Designing a small binder for a class I SAM-dependent methyltransferase

How can a helical protein grip a surface made mostly of loops? On this class I SAM-dependent methyltransferase, nonpolar Leu49, Ile50, Pro57 and Phe58 lie among acidic side chains and backbone groups that need water or another hydrogen-bond partner. All structures and binding effects here are computed and would need testing by experiment.

Target: MAEQTILDVCCGSRMFWFNKQDTRAVFTDIRAEEHELCDGRRLVISPDLIADFRSLPFPDSSFPVVVFDPPHLERVGQSAWMGKKYGRLNKKTWRSDLRTGFKEAFRVLRPHGVLIFKWNETQIPVSQILALTDAKPAIGQRTGKNDKTHWIIFVKD

Starting binder: GKSKKSKKVYLKSFKALLKFYKKNFSKYSDKDKLRMIRNMAIVIRNMRKFLTPEEIVELLKELKEVKKEIPPKYRKYVRKPIRFLKRLLKKQ

Each variant is compared with the parent, the best design so far. Changed residues belong to the binder, and the residues they touch belong to the target.

1. Ser13 hydrogen-bonds to the target's Pro47 backbone and touches Ile50, while Ile42 meets Asp52. Is the Ser13Glu, Ile42Val variant predicted to bind better? No, far worse, with no reliable placement on the target. A carboxylate near the target's Asp48 may be unwelcome, but neither change is tested alone.

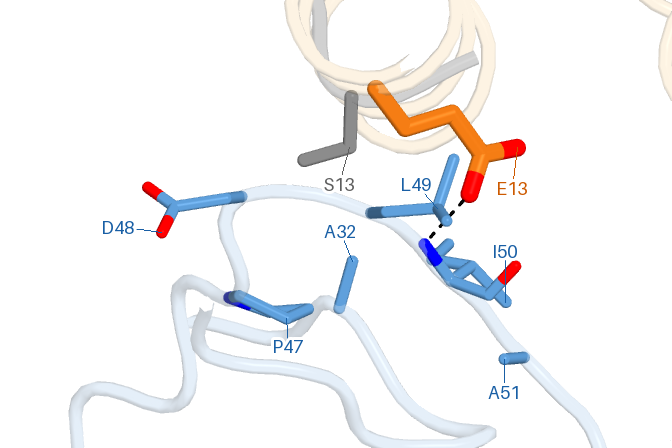
Ser13Glu near target Pro47, Asp48 and Ile50, with the old side chain gray, the new one orange and target residues blue. Each close-up shows one of several predicted models, with close polar atoms joined by dashes; some don't hold up in repeat predictions, and the text doesn't count them.

2. Arg48 and Lys49, in the binder's second helix, make no lasting target contact. Is Arg48Phe with Lys49Gly a predicted gain, loss or neutral change? Neutral. The replacements also stay clear of the target, which probably explains the tolerance, although some first-helix contacts shift.

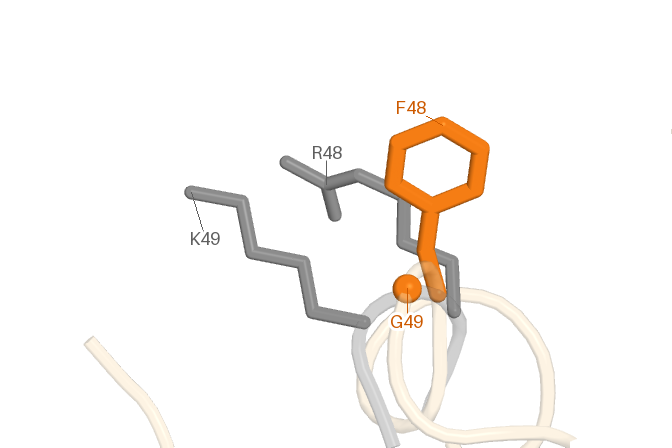
Arg48Phe and Lys49Gly in overlaid binders, with no target residue close enough to draw.

3. Val9 touches the target's Ala32 and Ser46, Asp32 touches Pro59, Arg35 touches Arg107, and Val43 touches Ile50. Do Val9His, Asp32Thr, Arg35Tyr and Val43Ala together impair predicted binding? Yes, severely, and no dependable complex emerges. Disturbing both contacting helices at once may be too much.

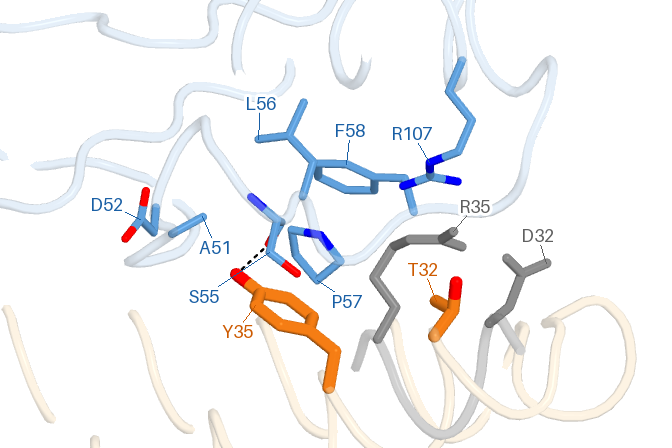
Arg35Tyr and Asp32Thr near target Leu56, Pro57 and Arg107.

4. Ser6, in the first helix, rests against the target's Glu33. Is Ser6Val predicted to make a better binder? Yes, and it becomes the parent. Valine reaches Ala32 as well as Glu33, and the binder's Tyr10 gains a hydrogen bond to the Ala32 backbone. The added nonpolar bulk likely seats this end of the helix better.

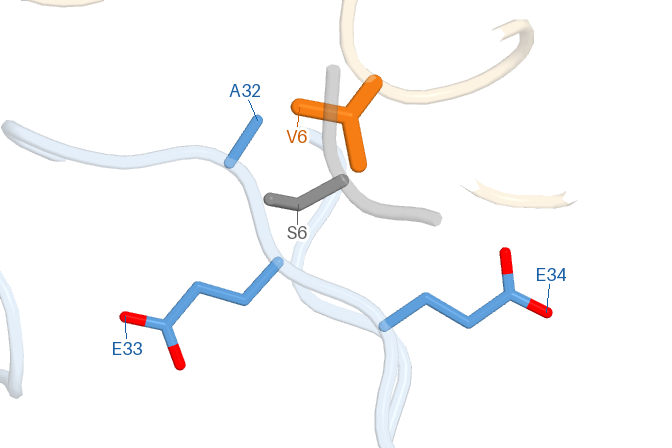
Ser6Val beside target Ala32, Glu33 and Glu34.

5. Lys2 touches the target's Glu34, and Lys5 lies near the similarly charged Arg42. How does Lys2Asp with Lys5Glu rate: gain, loss or neutral? Neutral in the model, so the parent stays. Asp2 loses contact and Glu5 only grazes Glu34. Relieving one repulsion may be offset by bringing acids toward an acidic patch.

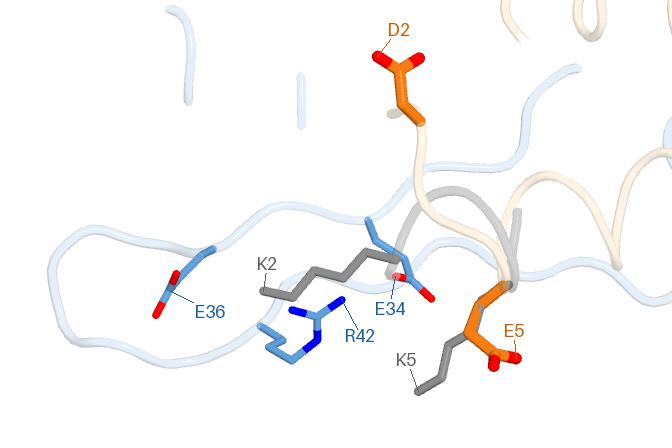
Lys2Asp and Lys5Glu near target Glu34, Glu36 and Arg42.

6. Met36, in the second helix, leans on the target's Pro57. Does Met36Val impair binding? No, predicted binding improves, and the change is kept. Valine hardly reaches Pro57, so the contacts do not explain the gain. A shorter, less flexible side chain may simply fit more easily.

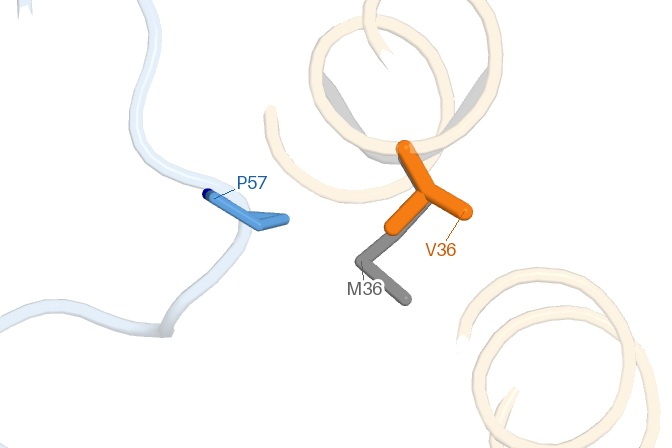
Met36Val beside target Pro57.

7. Ile42 lies against the target's Asp52. Is the Ile42Leu variant expected to bind better? No, comparably, and it is not adopted. Leucine adds contacts with Ile30 and Ile50, but this wider reach brings no clear benefit by itself.

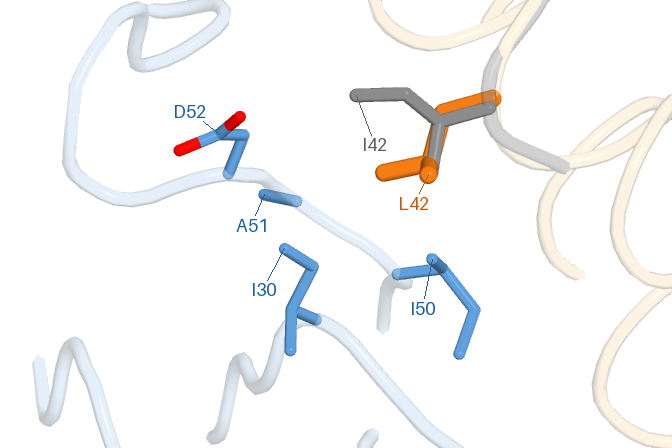
Ile42Leu among target Ile30, Ile50, Ala51 and Asp52.

8. Lys5 sits near the target's Arg42, Val6 covers Ala32 and Glu33, and Ile42 meets Asp52. Asn39 touches Ala51 and Pro57 and hydrogen-bonds to the Asp52 and Ser55 backbone. Do Lys5Arg, Val6Ala, Asn39Ser and Ile42Leu add up to a gain, a loss or neither? A predicted loss. Arg5 forms a salt bridge with Glu34 and Leu42 reaches further, but Ala6 gives up Glu33 and Ser39 loses both hydrogen bonds. These two shortened side chains are the likely cost.

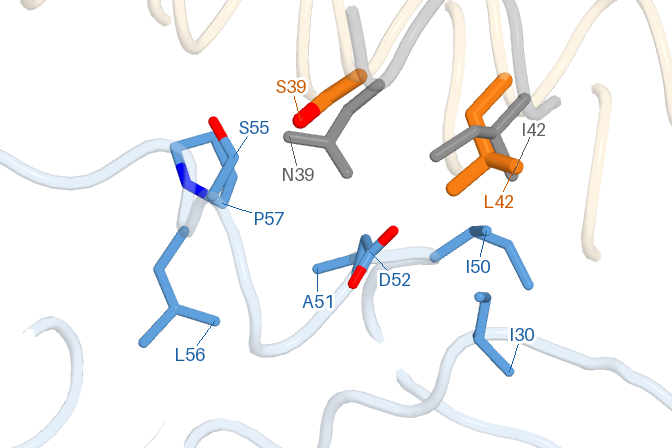
Asn39Ser and Ile42Leu near target Ile50, Asp52, Ser55 and Pro57.

9. Lys2 forms a salt bridge with the target's Glu36 in this parent, and Ala16 only brushes Leu49. Does Lys2Ala with Ala16Arg weaken predicted binding? No, it improves it, and both changes carry forward. Ala2 rests on Glu34, while Arg16 hydrogen-bonds to the Asp48 backbone. Arginine's reach toward this acidic loop plausibly helps, though the two effects cannot be separated.

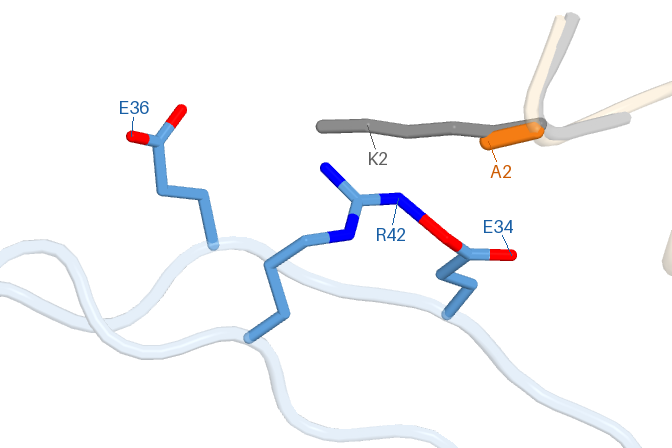
Lys2Ala near target Glu34, Glu36 and Arg42.

10. Lys5 grazes the target's Glu34, Ile42 meets Asp52, Val43 touches Ile50, and Asn46 hydrogen-bonds to the Ile30 backbone. Is the Lys5Arg, Ile42Leu, Val43Thr, Asn46Met variant predicted to bind better? Yes, and it is the new parent. Arg5 pairs with Glu34, Leu42 spans Ile30, Ile50, Ala51 and Asp52, and Thr43 stays on Ile50. Met46 trades the hydrogen bond for contact with Arg31. Broader packing and the charge pair may work together, since Ile42Leu alone is neutral in an earlier parent.

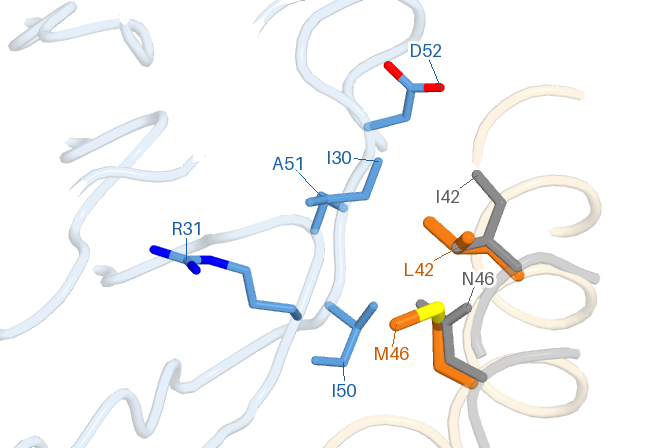
Ile42Leu and Asn46Met near target Ile30, Arg31, Ile50 and Asp52.

11. Tyr10 lies against the target's Ala32 and Ile50 and hydrogen-bonds to the Ala32 backbone. Is Tyr10Phe a gain, a loss or neutral? A predicted loss, so tyrosine stays. Phenylalanine keeps both ring contacts but lacks the hydroxyl, which suggests that the hydrogen bond matters. The binder's Arg16 and Leu17 also slip off the target's Leu49.

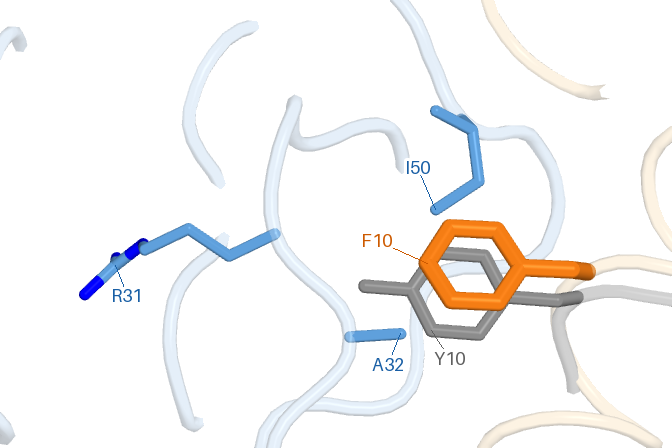
Tyr10Phe beside target Arg31, Ala32 and Ile50.

12. Val57, in the binder's third helix, has no persistent target contact. Does Val57Arg impair binding? No, predicted binding is intact but no better, and the parent stands. Arginine finds no partner either. Elsewhere, the binder's Arg35 loses its salt bridge to the target's Glu104 at no evident cost.

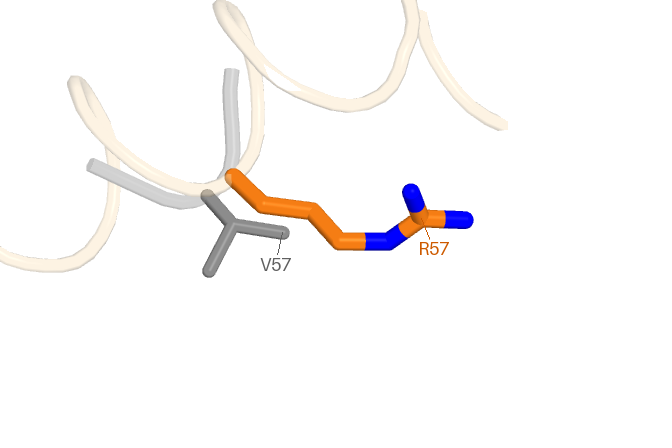
Val57Arg, with no target residue close enough to draw.

13. Lys27, at the end of the first helix, makes no regular contact with the target. Is Lys27Val predicted to bind better? No, about equally, and it is set aside. Valine remains out of contact too. The binder's Arg35 again parts from Glu104, suggesting that this pairing is dispensable.

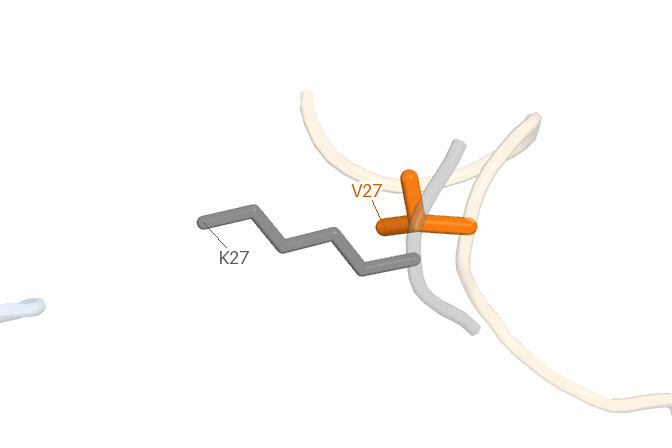
Lys27Val, with no target residue in drawing range.

14. Tyr28, in the loop after the first helix, rests on the target's Pro59. Does Tyr28His count as gain, loss or neutral? Neutral by prediction, leaving the parent in place. Histidine does not hold the contact, so this peripheral packing seems to contribute little.

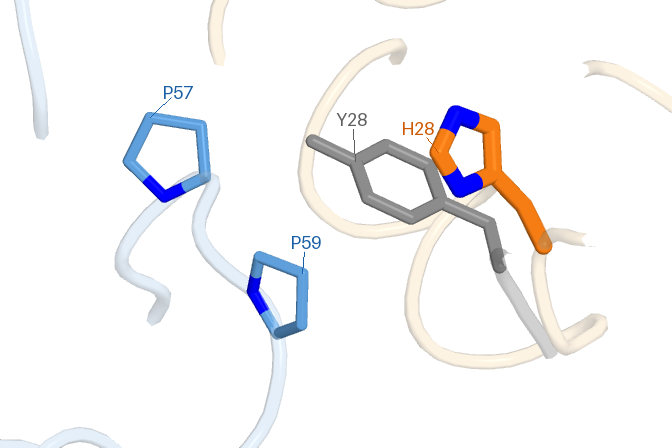
Tyr28His near target Pro57 and Pro59.

15. Val6 covers the target's Ala32, Glu33 and Glu34, and Val9 touches Ala32 and Ser46. Ser13 nestles against Leu49 and Ile50, bonding to the Ile50 backbone, while Arg35 meets Leu56, Glu104 and Arg107. Do Val6Arg, Val9His, Ser13Phe and Arg35Leu impair predicted binding? Yes, greatly. The binder docks differently, with Arg6 pairing with Asp48, His9 and Phe13 reaching Gln4, and Leu35 on Ile50. Three bulkier residues on the first helix probably cannot fit the original arrangement.

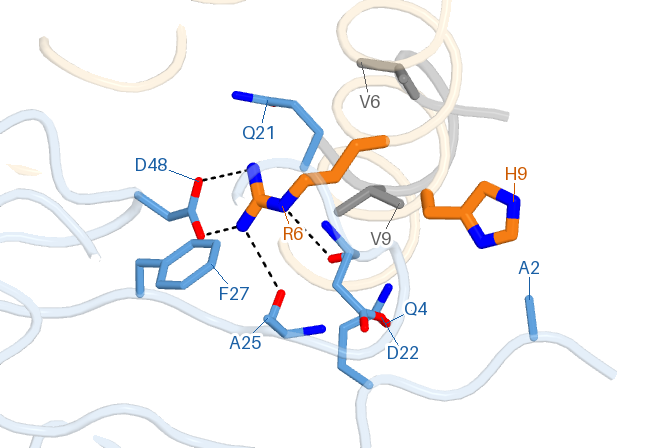
Val6Arg and Val9His in overlaid binders, near target Gln4, Asp22, Phe27 and Asp48.

16. Ser13 sits against the target's Leu49 and Ile50, hydrogen-bonded to the Ile50 backbone. Is Ser13Thr predicted to be the better binder? No, it is far worse. Threonine keeps those contacts, although the binder's Arg16 leaves Leu49 and its Arg35 leaves Leu56 and Glu104. The contacts hardly explain so large a drop, but the extra methyl group may crowd a tight spot. That would also fit the poor glutamate and phenylalanine variants.

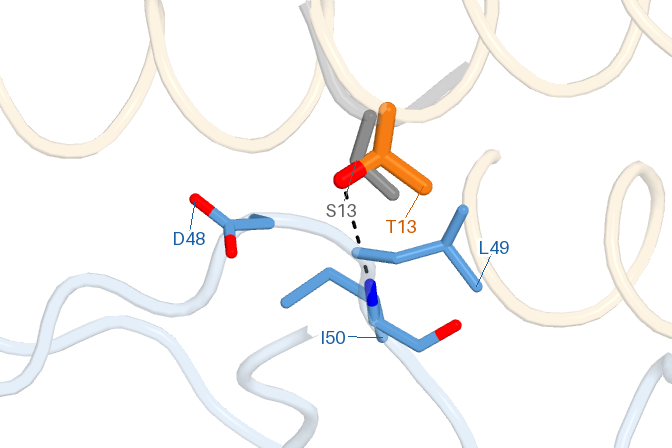
Ser13Thr beside target Asp48, Leu49 and Ile50.

The best design overall is variant 10, which carries Lys2Ala, Lys5Arg, Ser6Val, Ala16Arg, Met36Val, Ile42Leu, Val43Thr and Asn46Met. It is predicted to bind far better than the start, with a confidently modelled interface.

Final binder: GASKRVKKVYLKSFKRLLKFYKKNFSKYSDKDKLRVIRNMALTIRMMRKFLTPEEIVELLKELKEVKKEIPPKYRKYVRKPIRFLKRLLKKQ

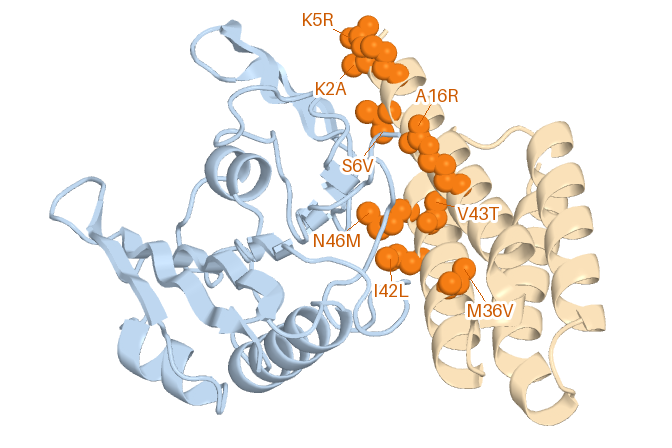
The final complex, with the target pale blue, the binder pale orange and the changed side chains as orange spheres.

What does this target want from a binder? The predictions favor compact packing combined with hydrogen bonds to its loop backbone. The clearest preferences are a small serine at binder position 13, tyrosine with its hydroxyl at 10, and valine at 6 and 36.

Other preferences rest on grouped changes. Asn39 bonds to the target's backbone, Arg5 and Arg16 pair with its Glu34 and Asp48, and Leu42 and Met46 cover its Ile30 and Arg31. The binder's Leu17 and Phe20, never varied, supply nonpolar contact along the target's Leu49 and Pro57 to Pro59.

The predictions argue against enlarging Ser13 or removing the Tyr10 hydroxyl and, less directly, against shortening Asn39 or crowding positions 6 and 9. The changes tried at binder positions 27, 28, 48, 49 and 57 make little predicted difference.